# Shaping an antibody against a bacterial dehydrogenase

The target, a probable 3-hydroxyisobutyrate dehydrogenase from Actinomycetes: MTGTGKSASDVVIVGAARTPFGKLLGAMGASITHCGPAGTGQAVKACNNMILAVHQIVLSEALVLGERLGLDPQAFFDVVSNATGNSWALSVNAPIPGLVKGSPANRDFEPGFAATLMLEDLGLAMEAAEQTDTDTVLGRIAANQYAKFVEGGNGGKGFSAIIDQVRHS

The starting antibody Fv: VH: EVQLVESGGGLVQPGGSLRLSCAASGFTVSSYRMHWVRQAPGKGLEWVASIRPRVGTTYYADSVKGRFTISADTSKNTAYLQMNSLRAEDTAVYYCARDIYGFLRGFFAYWGQGTLVTVSS VL: DIQMTQSPSSLSASVGDRVTITCRASQSVVDFLAWYQQKPGKAPKLLIYSADSLQSGVPSRFSGSRSGTDFTLTISSLQPEDFATYYCQQSFYLPLTFGQGTKVEIK

Here is the predicted structure of the unmutated complex.
Amino acid sequence: MTGTGKSASDVVIVGAARTPFGKLLGAMGASITHCGPAGTGQAVKACNNMILAVHQIVLSEALVLGERLGLDPQAFFDVVSNATGNSWALSVNAPIPGLVKGSPANRDFEPGFAATLMLEDLGLAMEAAEQTDTDTVLGRIAANQYAKFVEGGNGGKGFSAIIDQVRHS
Amino acid sequence: EVQLVESGGGLVQPGGSLRLSCAASGFTVSSYRMHWVRQAPGKGLEWVASIRPRVGTTYYADSVKGRFTISADTSKNTAYLQMNSLRAEDTAVYYCARDIYGFLRGFFAYWGQGTLVTVSS
Amino acid sequence: DIQMTQSPSSLSASVGDRVTITCRASQSVVDFLAWYQQKPGKAPKLLIYSADSLQSGVPSRFSGSRSGTDFTLTISSLQPEDFATYYCQQSFYLPLTFGQGTKVEIK
Repeated sequence: MTGTGKSASDVVIVGAARTPFGKLLGAMGASITHCGPAGTGQAVKACNNMILAVHQIVLSEALVLGERLGLDPQAFFDVVSNATGNSWALSVNAPIPGLVKGSPANRDFEPGFAATLMLEDLGLAMEAAEQTDTDTVLGRIAANQYAKFVEGGNGGKGFSAIIDQVRHS
Repeated sequence: EVQLVESGGGLVQPGGSLRLSCAASGFTVSSYRMHWVRQAPGKGLEWVASIRPRVGTTYYADSVKGRFTISADTSKNTAYLQMNSLRAEDTAVYYCARDIYGFLRGFFAYWGQGTLVTVSS
Repeated sequence: DIQMTQSPSSLSASVGDRVTITCRASQSVVDFLAWYQQKPGKAPKLLIYSADSLQSGVPSRFSGSRSGTDFTLTISSLQPEDFATYYCQQSFYLPLTFGQGTKVEIK
């Protein structure tokens, strides 16, 4: 395959290029990517999903800690979602059934965004970190934890199911 | 199916040079990190150097920094270790190794059988 | 540099025995720890990665565990083919560092 360095012309498969961001690159007609503004979108996605993976893991740890301290998960949600500990992982994607109406936890973690796809995005982030000599300690930990989760047969579950690994480790 | 074959070891005088090769098959070296690990006779394992061939990023143990250079030729699917200013303490079996996954550093799932380097006057 | 200290440095055991080998990191390496088996004249073989994940093709009698900076390799029922030297290795920090090895001799 003759990679072009992807600094230039790629086919934007889906309208305004953003959605569903990451998996567009492939066949040379449909396989693509570009440096500059379009390559900026891939970089932003990798960074965003590294943040999200860390948020999901730490939220899962905090929820499990709270359970051990005797906190009701709903009480935890009510306080923390209105405090500085809030995140998209809690307010939209909470990994406890019943806390957020539309979250995968309500459907036995049937995915919107699968754990195997989060692992793929973490892999891209780790490669970018090496290329830029950036030491992303929490990103490496998150990548390792999602790798273990996927290797355990959970790659098809929504990525918020990582709470099950946290709860049983 | 994954195989790593080292070559280029031998006897060399102190101050001399050798180049080791690690021919890879069953995968493309550009998709993984490649490593050299050495073992002095009767001793334990010591990491020497690593490279990520796709981008050329390299890392070295302090004991070899400035004297050894790791490289890769992706067209030959081969990694190399250029060893200069050799010392008696560099005497070892040199293993080539590959990570278990491209996204996880330092879990060496695949090893060659090693090539002996003896540095002696 | 992260020092990896194995104990014991050697042990003798009978076929069928439960064997444990420990490895202590000088500071946290999270679960970025591997265990290798090396037989005389052979290259090391990966047994366990990420502290407790069993490598493909490795018998289930091998297991790994972590408690803080202490890691344990367990062989639940020692077999004649398990005569070897075992090494732990951390991969969280550069330089990558190995323990000094534990030689397992079978009576």

The site is helical, with acidic Glu127, Glu130 and Glu151, basic Arg140 and Lys148, and nonpolar surfaces around Leu119, Ile141 and Ala147. Antibody residues are marked HC (heavy chain) or LC (light chain), and unmarked residues are the target's. Numbering runs sequentially along each chain.

Every verdict on binding, like every structure here, comes from prediction rather than measurement. Each variant is built on and compared with the template, the best design so far.

## 1. HC position 53

Q: What does HC Pro53Leu do?

A: The modelled interface improves, and this becomes the template. Neither side chain holds a steady contact with the target, but nearby HC Val55 and HC Thr57 now engage Glu130. Removing proline may let the loop settle differently.

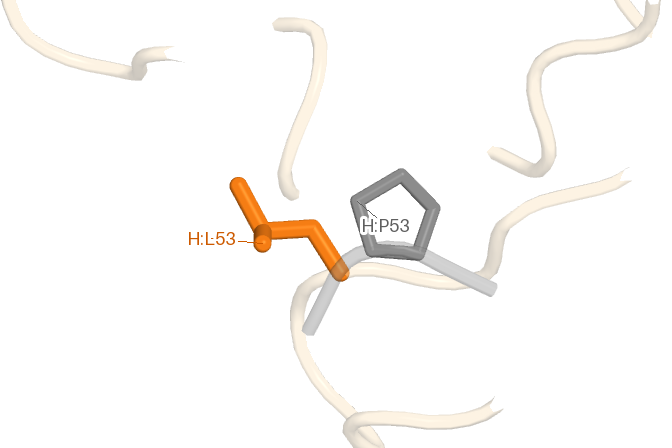
HC Pro53Leu, old side chain gray and new orange, with no target residue (blue in other close-ups) near enough to draw. Here and below, any dashes link polar atoms that lie close in one sampled model; the text follows the consensus of the predictions, so the two can differ.

## 2. LC positions 30, 52 and 92

Q: How do LC Val30Met, LC Asp52Gly and LC Phe92Val fare together?

A: They bring a large predicted loss. In the template, LC Val30 and LC Phe92 cover Ile141, while LC Asp52 pairs with Lys148. The variant cannot be placed reliably on the target, so its contacts offer no explanation.

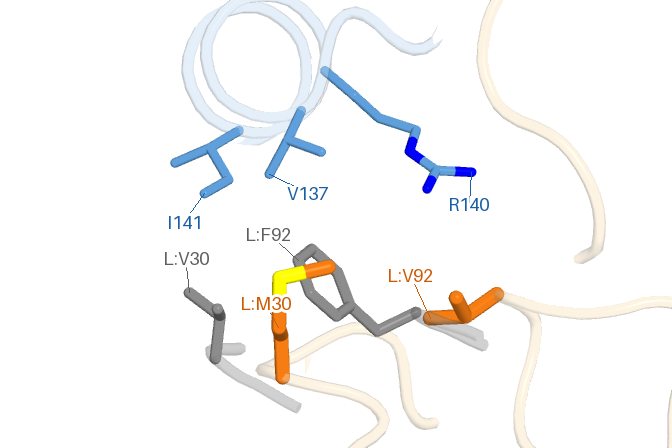
LC Phe92Val and LC Val30Met with target Val137, Arg140 and Ile141.

## 3. LC position 52

Q: What follows from LC Asp52Gln?

A: The prediction is about level, so the template stays. The salt bridge to Lys148 gives way to a glancing contact, suggesting that this charge pair is dispensable here.

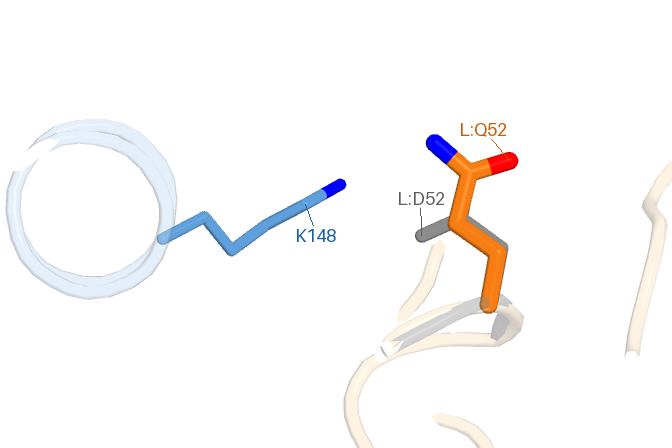
LC Asp52Gln beside target Lys148, with the old binder overlaid on the new pose.

## 4. HC position 52

Q: Where does HC Arg52His lead?

A: It comes out ahead in the prediction and is kept. Arginine formed a salt bridge with Glu127 and rested against Glu130; histidine rests against Glu127 and hydrogen-bonds to Glu130. The compact ring may fit this acidic patch better. Elsewhere, HC Phe103 gains Met126 and Ala143, and HC Arg105 moves away from the like-charged Arg140.

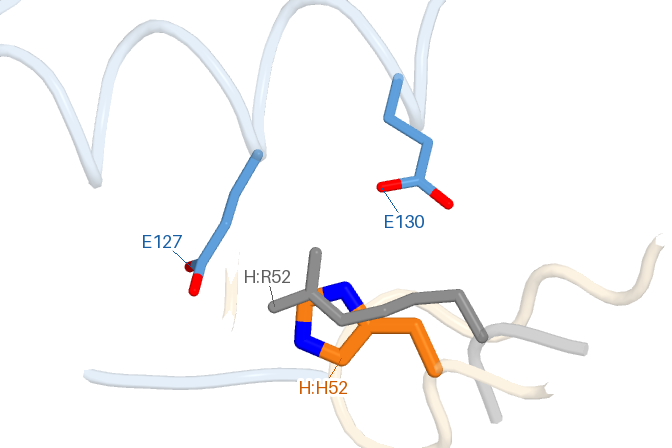
HC Arg52His with target Glu127 and Glu130.

## 5. LC positions 52, 53 and 92

Q: What about combining LC Asp52Glu, LC Ser53Thr and LC Phe92Ile?

A: This variant scores far below the template. The longer acid loses Lys148, which threonine, like serine, only grazes. Isoleucine keeps the backbone hydrogen bond to Arg140 but loses the ring's packing against Arg140 and Ile141. The pose shifts, and the blame cannot be divided.

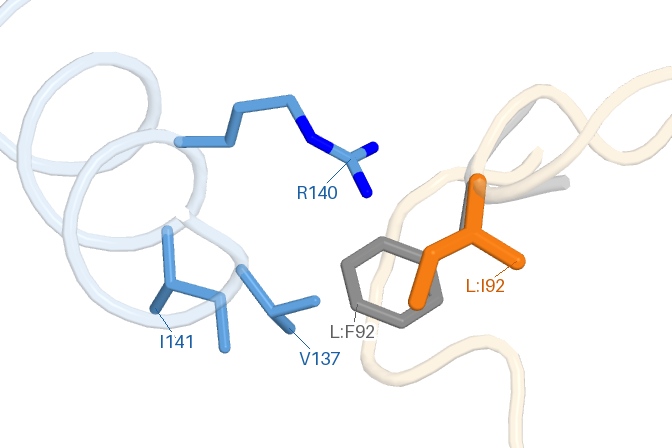
LC Phe92Ile with target Val137, Arg140 and Ile141.

## 6. HC positions 33 and 52

Q: How does the pair HC Arg33Lys and HC His52Arg compare?

A: It underperforms in silico. Lysine preserves the salt bridge to Glu130, while the restored arginine trades histidine's hydrogen bond to Glu130 for a bridge to Glu127, and the pose moves. This fits variant 4, though lysine may also contribute.

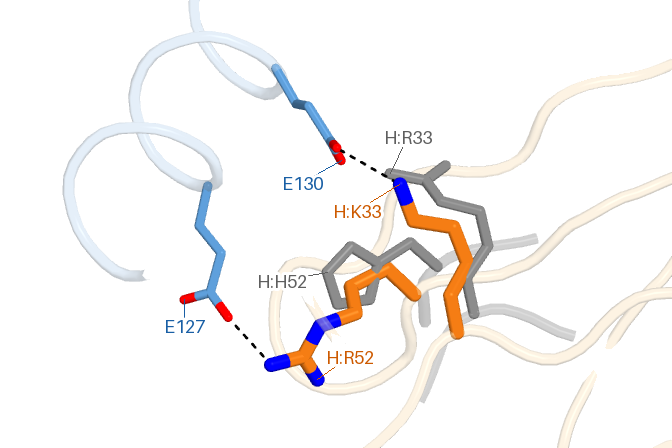
HC His52Arg and HC Arg33Lys with target Glu127 and Glu130.

## 7. LC position 92

Q: What is the effect of LC Phe92Tyr?

A: The modelled interface deteriorates sharply. Tyrosine retains the contacts with Arg140 but loses Ile141, and HC Phe103 loses Met126 and Ala143. The added hydroxyl may sit poorly beside the nonpolar Ile141.

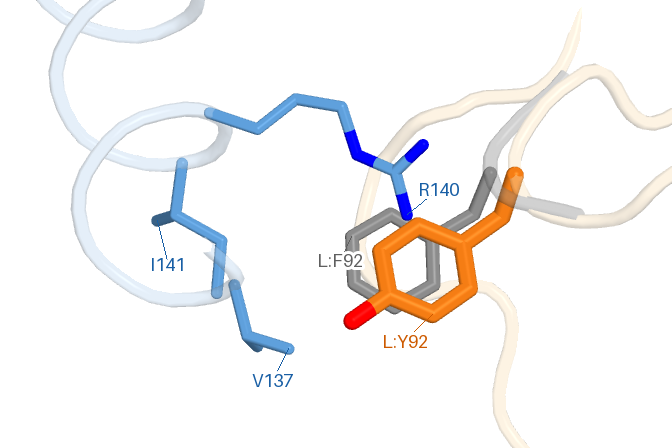
LC Phe92Tyr with target Val137, Arg140 and Ile141.

## 8. HC positions 54 and 103

Q: What happens with HC Arg54Lys plus HC Phe103Ser?

A: The pair scores below the template. Lysine still bridges to Glu127, but serine only skims Leu119, Gly123 and Met126, where phenylalanine lay snugly. The missing ring is the likelier cause, although neither change is tested alone.

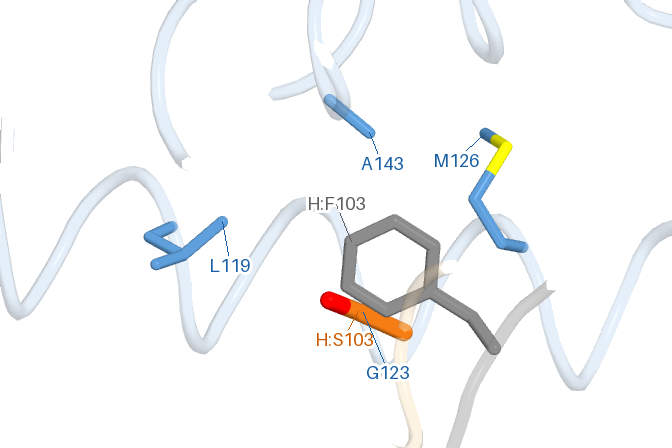
HC Phe103Ser with target Leu119, Gly123, Met126 and Ala143.

## 9. HC position 101

Q: How does HC Tyr101His perform?

A: It comes out behind in the prediction. Histidine keeps the hydrogen bond to Glu151 but gives up tyrosine's contact with Leu119 and Ala147. A larger, less polar ring seems to suit this spot.

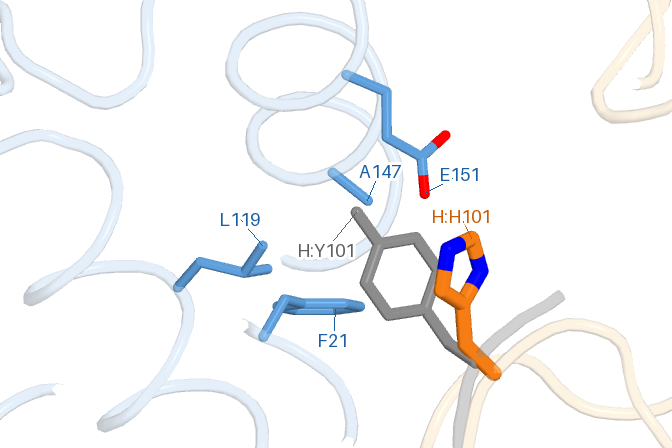
HC Tyr101His with target Phe21, Leu119, Ala147 and Glu151.

## 10. HC positions 54 and 105

Q: What comes of HC Arg54Ser with HC Arg105Ser?

A: The result is a predicted loss. HC Arg54 paired with Glu127, while HC Arg105 hydrogen-bonded to Asn144, lay against Ala147 and paired with Glu151. Neither serine keeps hold of the target, probably for lack of reach and charge, and the pose shifts.

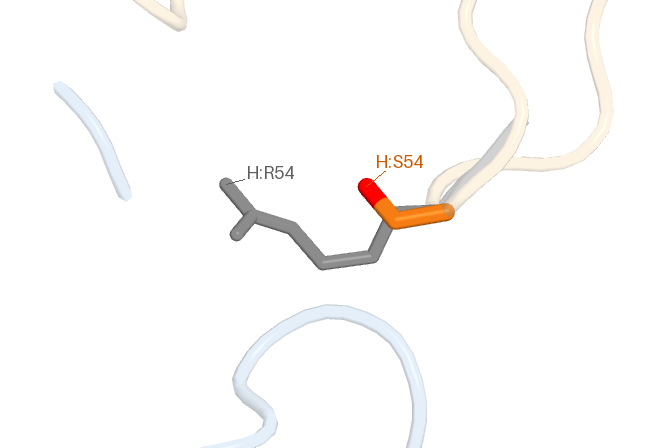
HC Arg54Ser, with the old binder overlaid on the new pose and no target residue near enough to draw.

## 11. HC position 105

Q: How does HC Arg105Ile fare?

A: In silico, it underperforms. Isoleucine replaces none of arginine's contacts with Asn144, Ala147 and Glu151, and the binder repositions. In this template, the long, charged side chain appears to steady the pose.

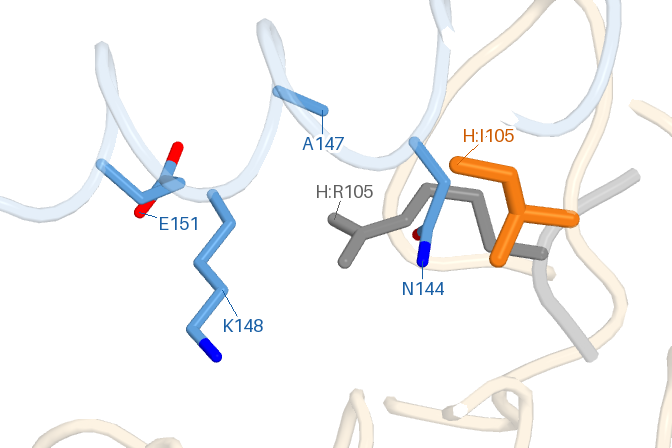
HC Arg105Ile with target Asn144, Ala147, Lys148 and Glu151.

## 12. HC positions 100 and 101, LC position 92

Q: What do HC Ile100Lys, HC Tyr101Phe and LC Phe92Trp do together?

A: They yield a predicted gain, and all are carried forward. Lysine forms a salt bridge with Glu151, which isoleucine hardly reached. Phenylalanine keeps Ala147 but loses Leu119 and tyrosine's hydrogen bond to Glu151. Tryptophan retains Arg140 and Ile141 and extends to Val137. Meanwhile, HC Arg105 leaves Asn144 and Ala147. The new charge pair and broader ring are plausible contributors, but neither is isolated.

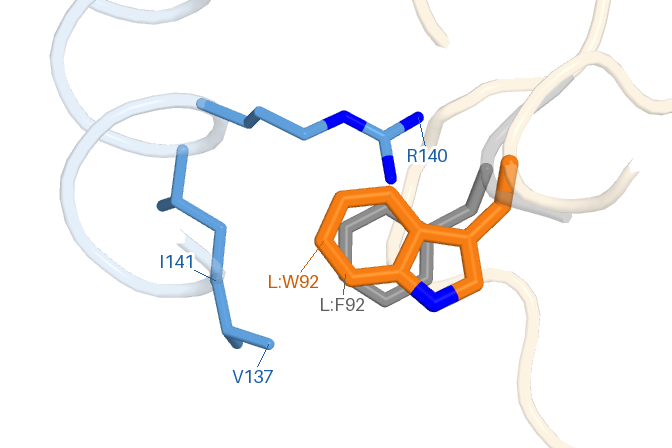
LC Phe92Trp with target Val137, Arg140 and Ile141.

## 13. LC position 52

Q: What does LC Asp52Ile bring?

A: The variant falls behind in the prediction. The bridge to Lys148 disappears, and LC Phe32 loses Arg140. Since glutamine shed that bridge at little cost in an earlier template, isoleucine's branched, nonpolar character may be the problem.

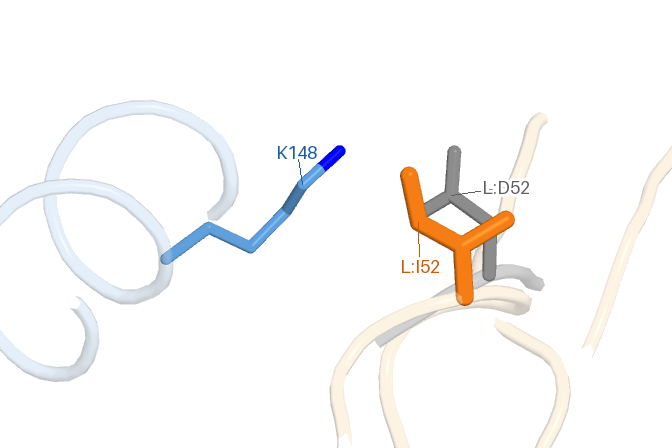
LC Asp52Ile beside target Lys148.

## 14. HC position 105

Q: How does HC Arg105Ile fare on the current template?

A: It scores about the same and is not adopted. Arginine now merely sits near the like-charged Arg140, and isoleucine makes no lasting contact. Unlike in variant 11, there is apparently little to lose.

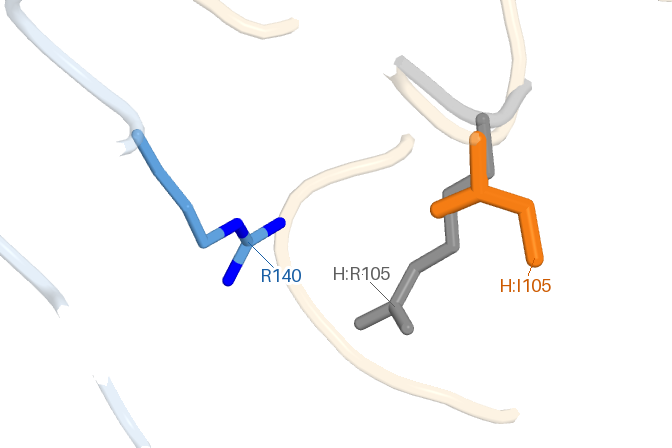
HC Arg105Ile with target Arg140.

## 15. HC positions 102 and 108

Q: Where do HC Gly102Ser and HC Phe108Met lead?

A: The variant outperforms the template in silico and replaces it. Serine hydrogen-bonds to Glu127, which glycine only brushed, and LC Ser91 gains a backbone hydrogen bond to Arg140. HC position 108 has no stable target contact before or after, though methionine could act indirectly, so the credit remains shared.

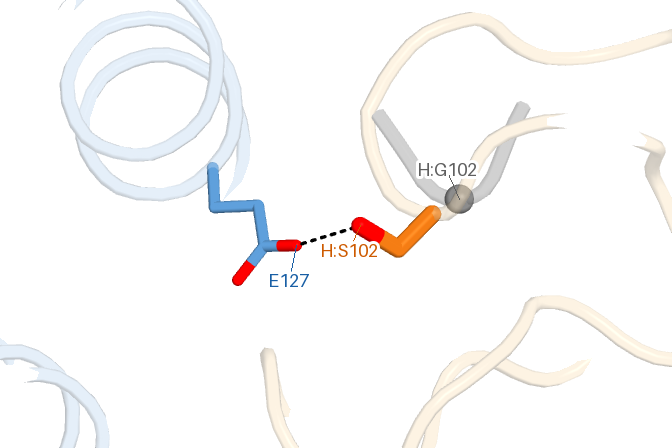
HC Gly102Ser beside target Glu127.

## What the target wants

Variant 15 is the best design, scoring far above the start with a confidently predicted interface. It carries HC Arg52His, HC Pro53Leu, HC Ile100Lys, HC Tyr101Phe, HC Gly102Ser, HC Phe108Met and LC Phe92Trp.

Its sequence: VH: EVQLVESGGGLVQPGGSLRLSCAASGFTVSSYRMHWVRQAPGKGLEWVASIHLRVGTTYYADSVKGRFTISADTSKNTAYLQMNSLRAEDTAVYYCARDKFSFLRGFMAYWGQGTLVTVSS VL: DIQMTQSPSSLSASVGDRVTITCRASQSVVDFLAWYQQKPGKAPKLLIYSADSLQSGVPSRFSGSRSGTDFTLTISSLQPEDFATYYCQQSWYLPLTFGQGTKVEIK

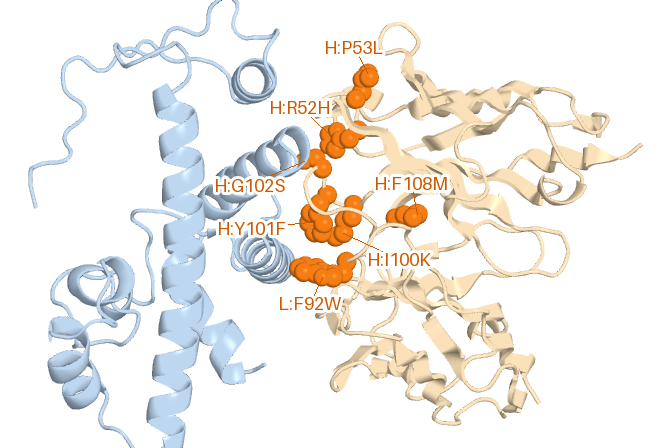
The final complex, target pale blue and binder pale orange, with side chains that differ from the start as orange spheres.

The predictions favor basic or hydrogen-bonding partners for the target's acids: HC Arg33 and HC Thr57 at Glu130, HC Arg54 and HC Ser102 at Glu127, and HC Lys100 at Glu151. Charge is not everything, since they prefer histidine to arginine at HC 52, and leucine to proline beside it. LC Asp31 and LC Asp52 complement Lys148.

On the nonpolar surfaces, they favor large hydrophobic rings: HC Phe103 over Leu119 and Gly123, HC Phe101 on Ala147, and LC Trp92 across Val137 and Ile141.

They argue against tyrosine at LC 92, histidine at HC 101 and isoleucine at LC 52. Smaller side chains at LC 92 and HC 103 also look unfavorable, though they appear only alongside other changes. HC Arg105 is best kept when it reaches Asn144 and Glu151, and seems replaceable once it no longer does.